# Mutating a nanobody against a Wzt C-terminal domain protein

The target was a Wzt C-terminal domain-containing protein from Baekduia soli.

Target sequence: MTSDGRPATTLEQDRPFSVEFAFDVREPIPTLNLAVSVHNLRGIKVLDESWFDSAPPERGAPGSYVARMTLPAVLPAGSYSLSVWIGSAYETLVWEPDALGIRLEGAVEASDRVVHLRLPWEVRRTDARS

Starting nanobody: EVQLVESGGGLVQPGGSLRLSCAASGFTFSILAMAWFRQAPGKEREGVSGIRTSDGRTYYADSVKGRFTISSDNAKNTVYLQMNSLRPEDTAVYYCARVLPLKVDGQIFAVERYWGKGTLVTVSS

This is the structural model for those sequences.
């Protein structure tokens, strides 16, 4: 659990942002995996992204790493909590729940939805021949 | 279960030295950074020194540079803080923490976990 002074930052709702964290691997971890999750104020996990979904099959060699995950602008305005996981198929190595508070500022509030996709619409009037 | 146990505090005269130890269990240091924090009565907890246990890279607060030295013994899962030339303003409870550096939108945060009970350092004549 984070201390009562959990760090927080304010970002714009309509822009992507990146999450980076660094770690070192001293001995090989052949099933190395990383995950970032995001919860809203209601405690709902709105994102849970795993590196395993895109990771190369050969991974976890000793060395220094920087992991970066970029979130697209798909979340409504509101407050969120970001958590970080590093582990393997066999164990959790790092678990940082509620590592950072994120406030997204913008016009589209989170009260009734979990995501905000700005999907294109085509609207046409079909009585042009009448 | 991850546990951190601080020790080595005590009463010392100004100009004296102490060596603090932080024994960790339940995880390996090969993935993590470790740091020392301190909290004086009535003040907020502040960072003192940090070490990335895999390669030994270190950090020091300006107020302690040149006087304090952080080190680690990965075989013993222990981090040390050698404190020399102690001053009365160094009086505080000292805590160690596991630290994950996190960067979001160009801003860097230190995620601190697994506080022990701390060890009291008193510097007075």
């Amino acid at each position: 659990m984070t201390s009562d002074g959990r760090p927080a930052t304010t970002l714009e709702q309509d822009r992507p942002f990146s999450v980076e964290f660094a770690f070192d691997v001293r001995e090989p971890i052949p099933t190395l995996n990383l995950a970032v999750s995001v919860h809203n104020l209601r405690g709902i996990k709105v994102l849970d992204e795993s590196w395993f979904d895109s990771a190369p099959p050969e991974r976890g060699a000793p060395g220094s790493y920087v992991a970066r995950m970029t979130l697209p602008a798909v979340l409504p305005a509101g407050s969120y909590s970001l958590s970080v996981w590093i582990g393997s198929a066999y164990e959790t190595l790092v678990w940082e729940p509620d590592a950072l508070g994120i406030r997204l500022e913008g016009a589209v509030e989170a009260s009734d939805r979990v995501v905000h996709l700005r999907l294109p619409w085509e609207v046409r009037r079909t009585d042009a021949r009448s | 279960e991850v546990q951190l146990v601080e020790s080595g505090g005590g009463l010392v005269q100004p100009g004296g030295s102490l060596r603090l130890s932080c024994a960790a269990s339940g995880f390996t240091f090969s993935i993590l950074a470790m740091a020392w924090f301190r909290q004086a009565p009535g003040k907020e907890r502040e960072g003192v020194s940090g070490i990335r246990t895999s390669d030994g890279r270190t950090y020091y607060a300006d107020s302690v540079k040149g006087r304090f030295t952080i080190s680690s013994d990965n075989a013993k899962n222990t981090v040390y803080l050698q404190m020399n030339s102690l001053r009365p303003e160094d009086t505080a409870v000292y805590y160690c923490a596991r630290v994950l550096p996190l960067k979001v939108d160009g801003q860097i945060f230190a995620v601190e976990r697994y506080w022990g009970k701390g060890t009291l350092v008193t510097v007075s004549s």

The site lay mostly on β-strands, where hydrophobic target residues such as F21, V84 and L100 mixed with acidic E20, D24 and E96. The starting nanobody served as the first template. All structures and binding outcomes were computational predictions, not measurements.

## Step 1: E112D

Binder E112, in CDR3, had no stable contact with the target. Shortening it to aspartate left the modelled interface essentially unchanged, and the template was kept. D112 found no partner either, which probably explained the indifference.

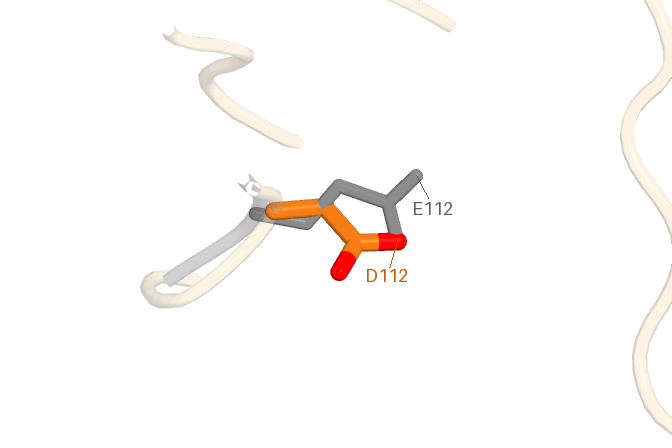
E112D, with the old side chain gray and the new one orange; target residues, otherwise blue, are too distant to appear. The close-ups each come from a single predicted structure, whose polar contacts are dashed; a bond that most other predictions lack is treated as absent in the text.

## Step 2: T28D, R52Y, K103I and V111I

In the binder, T28 (CDR1) had no regular partner and R52 (CDR2) grazed target D24. In CDR3, K103 lay against target E20 with their backbones hydrogen-bonded, and V111 met target E96 and A99.

The variant was predicted to bind better and became the template. I103 preserved the backbone bond, I111 kept target A99, and D28 and Y52 made little or no contact. Binder I31 and P101 gained backbone bonds to target D24 and A22 respectively, and binder R57 formed a salt bridge with D24. Better backbone pairing may have helped, but no mutation could be credited individually.

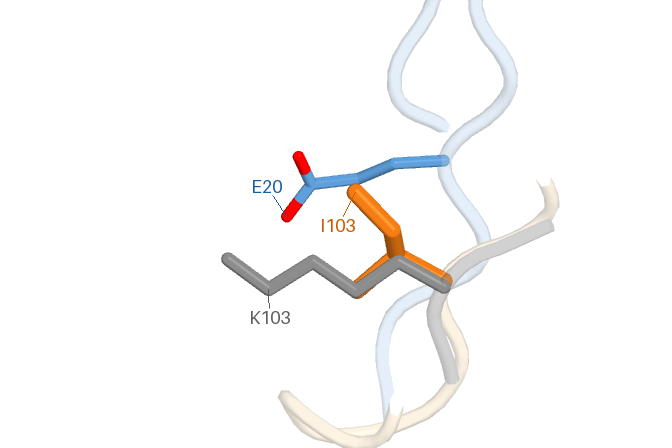
K103I beside target E20.

## Step 3: I31Y, R57S, P101V and F109L

Binder I31 (CDR1) contacted target D24 and L93, and R57 (CDR2) bonded to target D24 and S64. In CDR3, P101 paired with target A22, while F109 covered target P7, T9 and L100.

The modelled interface deteriorated sharply, and the set was dropped. No reliable pose emerged, although losing the salt bridge and the aromatic cover was a plausible cost.

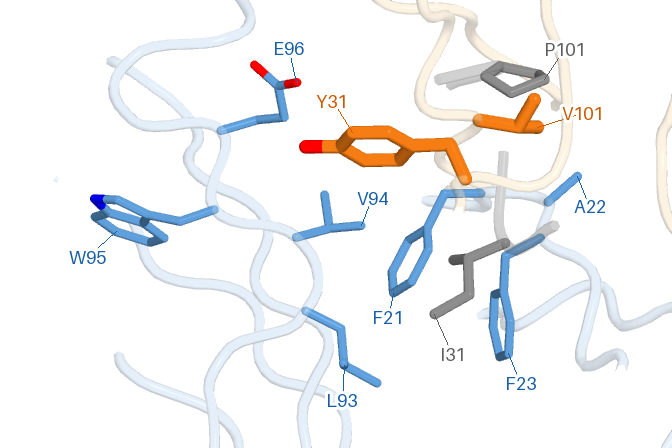
I31Y and P101V overlaid on the template pose, near target A22, F23, L93 and V94.

## Step 4: L100D and L102M

Both leucines belonged to CDR3. Binder L100 rested on target F21, V84 and E96, and binder L102 on target L82 and L100.

Predicted binding was far worse, so the template stood. The variant could not be placed with confidence. An aspartate among hydrophobic side chains and beside acidic E96 was a likely liability, though it was not tested separately.

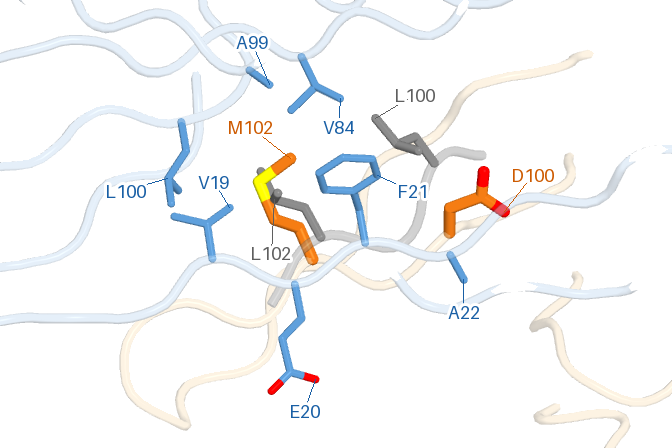
L100D and L102M with target F21, V84 and L100.

## Step 5: R113G

Binder R113, in CDR3, formed a salt bridge with target E96 and a hydrogen bond to the target P97 backbone. With glycine there, the modelled interface deteriorated, and the mutation was discarded.

G113 made no lasting contact. Binder R57 and R98 also lost their salt bridges, while framework E44 reached target M1. The arginine may have steadied this pose against the acidic surface.

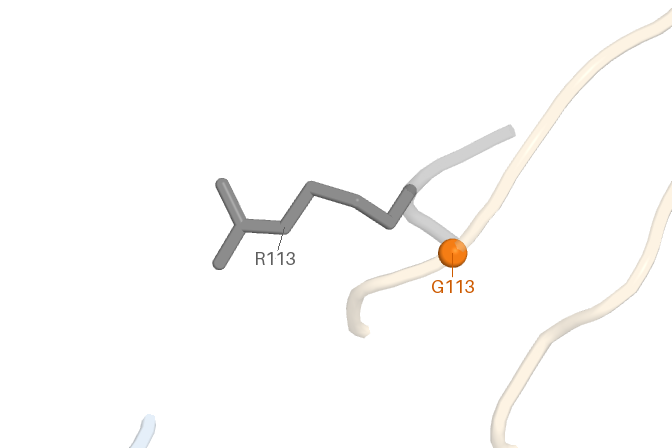
R113G, with the old binder overlaid on the new pose and no target residue near enough to draw.

## Step 6: L100Y, L102F, I103F and I111V

Within CDR3, L100 and L102 occupied the hydrophobic patch around target F21 and L100, I103 paired with target E20, and I111 touched target A99.

This combination was predicted to bind much worse and was set aside. Its pose was uncertain, but the added aromatic rings may have crowded the loop.

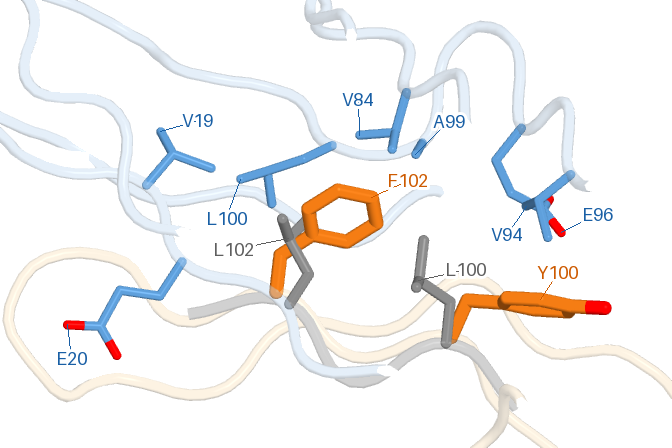
L100Y and L102F among target V19, V84, E96 and L100.

## Step 7: L32W, Y52K, R57H and I103H

Binder L32 (CDR1) leaned on target V94, and Y52 skimmed target A22 and D24. Binder R57 bonded to target D24 and S64, and I103 to target E20.

A large deterioration followed in the model, leaving the template unchanged. Without a trustworthy pose, contacts could not identify the cause.

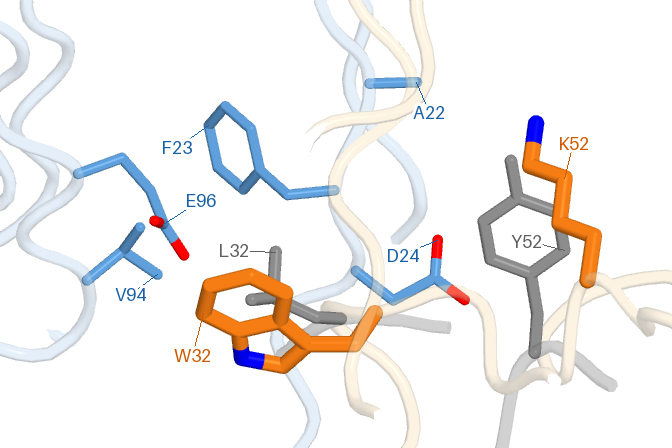
L32W and Y52K near target A22, F23, D24 and V94.

## Step 8: P101L

Binder P101 sat against target A22 and shared a backbone hydrogen bond with it. The modelled interface improved with leucine, which entered the template.

L101 retained that bond and no new contact appeared, so the contacts did not explain the gain. Removing the proline ring may have let CDR3 follow the target strand more easily.

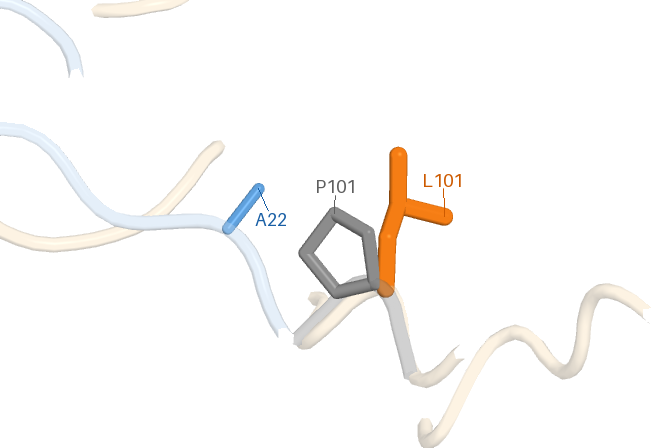
P101L beside target A22.

## Step 9: L100I

Binder L100 now pressed against target V84 and E96. The isoleucine variant was predicted to bind far worse and was not kept.

I100 touched target V94 instead, and binder I31 lost its backbone bond to target D24. Since hydrophobicity hardly changed, shape probably mattered: isoleucine branches closer to the backbone than leucine.

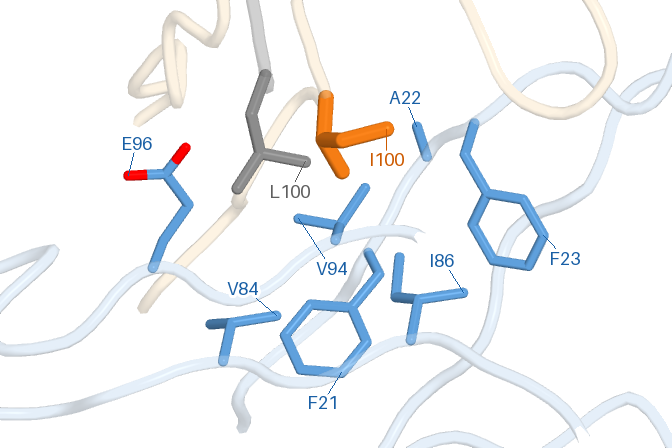
L100I amid target F21, V84, V94 and E96.

## Step 10: L32Y and Y52L

Binder L32 contacted target F23 and V94, whereas Y52 only brushed target D24. The modelled interface deteriorated, and the pair was rejected.

Y32 held V94 but not F23, L52 made only glancing contact, and binder I31 lost its backbone bond to target D24. The larger tyrosine may have displaced CDR1.

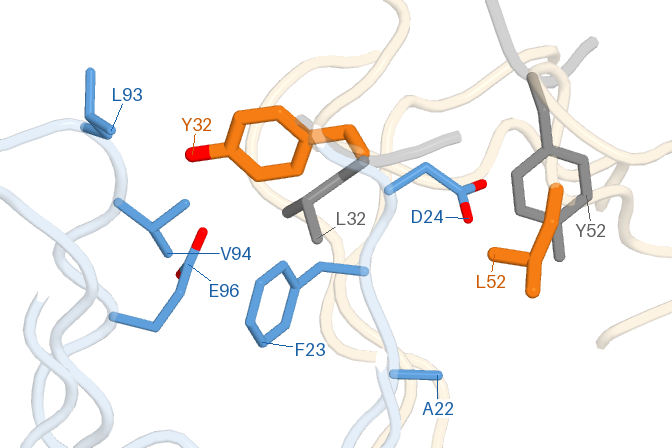
L32Y and Y52L with target A22, F23, D24 and V94.

## Step 11: Y52L and F109Y

Binder Y52 lay at the fringe of target D24, and F109 rested on target T9 and L100. Predicted binding worsened, so the template remained.

L52 nevertheless settled against target A22, F23, D24 and S64, and Y109 hydrogen-bonded to target T9. Binder L32 lost target F23 and V94. The contacts gave no clear explanation, though burying the new hydroxyl may have been costly.

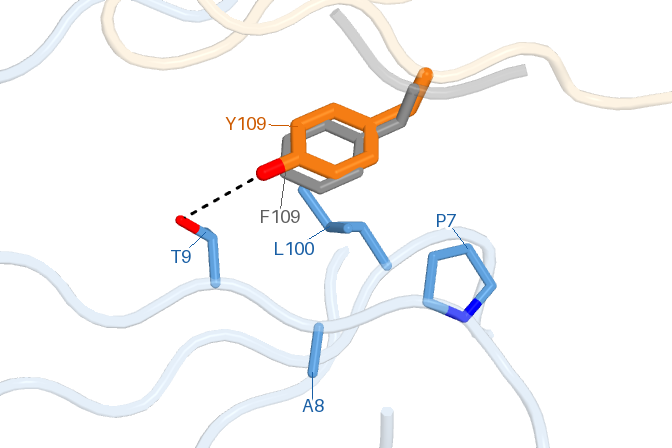
F109Y against target P7, A8, T9 and L100.

## Step 12: Y52L and E112D

Binder Y52 scarcely reached target D24, and E112 had no persistent partner. The modelled interface improved greatly, making this the new template.

The pose shifted, with L52 nestled against target A22, F23 and S64. Binder I31 gained target I86 and binder T53 bonded to target D24, while binder L32 left target F23 and V94. D112 remained unengaged.

Because E112D had been neutral earlier, the fit of leucine against the strands seemed the likelier cause, although Y52L was never tested alone. The result also cast suspicion on L32Y and F109Y in the preceding steps.

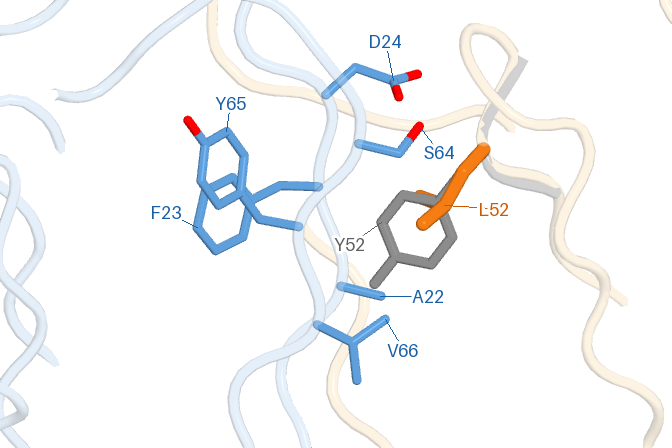
Y52L near target A22, F23, D24 and S64, with the old binder overlaid on the new pose.

## Step 13: L102K and I111D

Binder L102 lay on target F21 and L100, and I111 now contacted target F21, V84, E96 and A99. The charged variant was predicted to bind much worse and was abandoned.

No dependable pose was found. Both charges probably suited the hydrophobic patch poorly, and target E96 may have repelled D111.

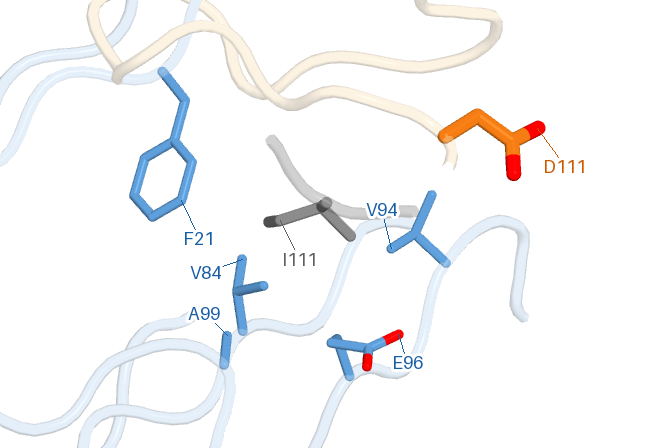
I111D overlaid on the template pose, with target F21, V84, E96 and A99.

## Step 14: S30N, L102P, V104T and F109L

Binder S30 (CDR1) lightly touched target D24 and R26. In CDR3, L102, V104 and F109 surrounded target L100, also reaching target F21, V19 and T9 respectively.

The modelled interface deteriorated severely, and none of these mutations was retained. The pose was unresolved. Proline may have disrupted strand pairing, while threonine and the smaller leucine may have weakened hydrophobic packing.

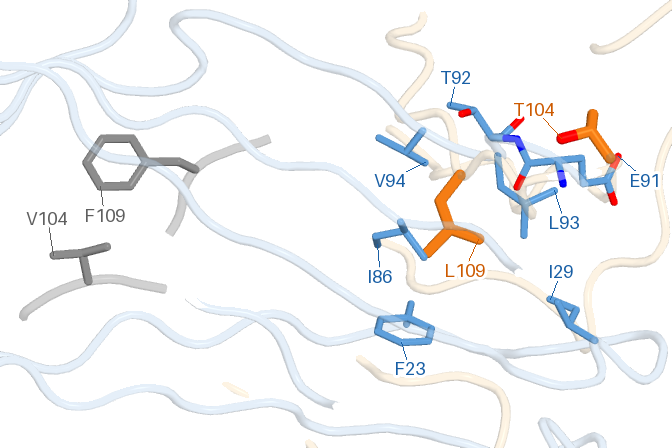
F109L and V104T overlaid on the template pose, with target F23, I29, I86 and L93.

## Step 15: I31H, R98K, I103Q and R113F

Binder I31 sat among target F23, I86, L93 and V94. In CDR3, R98 lay near the similarly charged target R26, while I103 and R113 bonded to the backbones of target E20 and L93 respectively.

Binding was predicted to be far worse, and the template was retained. In a shifted pose, H31 bonded to target D24, away from the hydrophobic cluster, and binder L52 lost target A22 and F23. F113 had no stable partner, K98 stayed near R26, and Q103 kept its backbone bond. Lost anchoring at binder positions 31 and 113 may have contributed.

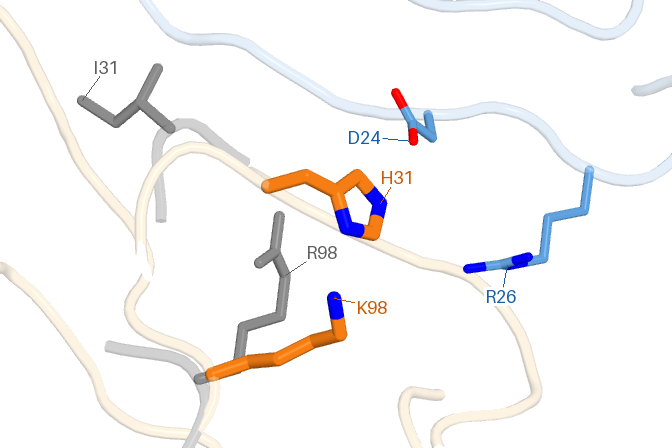
I31H and R98K near target D24 and R26, with the old binder overlaid on the new pose.

## The resulting design

The best design came from step 12 and was predicted to bind far better than the start. It carried T28D, R52L, P101L, K103I, V111I and E112D.

Final nanobody: EVQLVESGGGLVQPGGSLRLSCAASGFDFSILAMAWFRQAPGKEREGVSGILTSDGRTYYADSVKGRFTISSDNAKNTVYLQMNSLRPEDTAVYYCARVLLLIVDGQIFAIDRYWGKGTLVTVSS

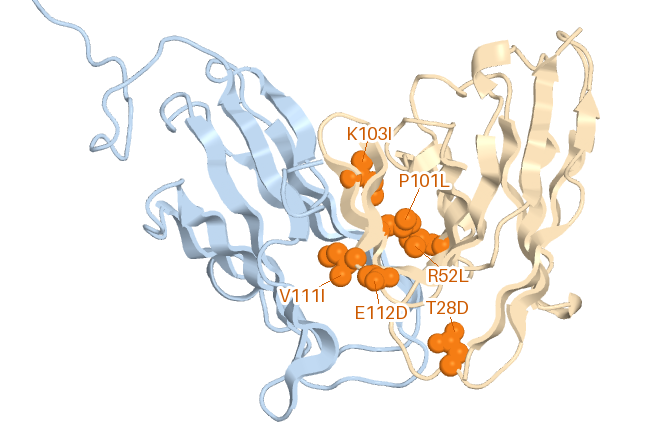
The final complex, with the target pale blue, the binder pale orange and the changed side chains as orange spheres.

## What the predictions favored

The predictions favored a CDR3 that paired its backbone with target E20 and A22 through binder positions 103 and 101, with leucine preferred over proline at 101. Hydrophobic binder residues L100, L102, V104, F109 and I111 covered the adjoining surface. At binder position 100, even isoleucine was a poor substitute for leucine.

Outside CDR3, the best model placed aliphatic side chains at binder positions 31 and 52 against target F23. Polar CDR2 residues T53, S54, D55 and Y59 supplied hydrogen bonds around target E20, D24 and S64.

The predictions disfavored replacing binder R113 with glycine. Evidence from combined mutations, and therefore less certain, also argued against charges at binder positions 100, 102 and 111, proline at 102, aromatic rings at 31, 32, 100 and 102, and replacing F109 with leucine or tyrosine.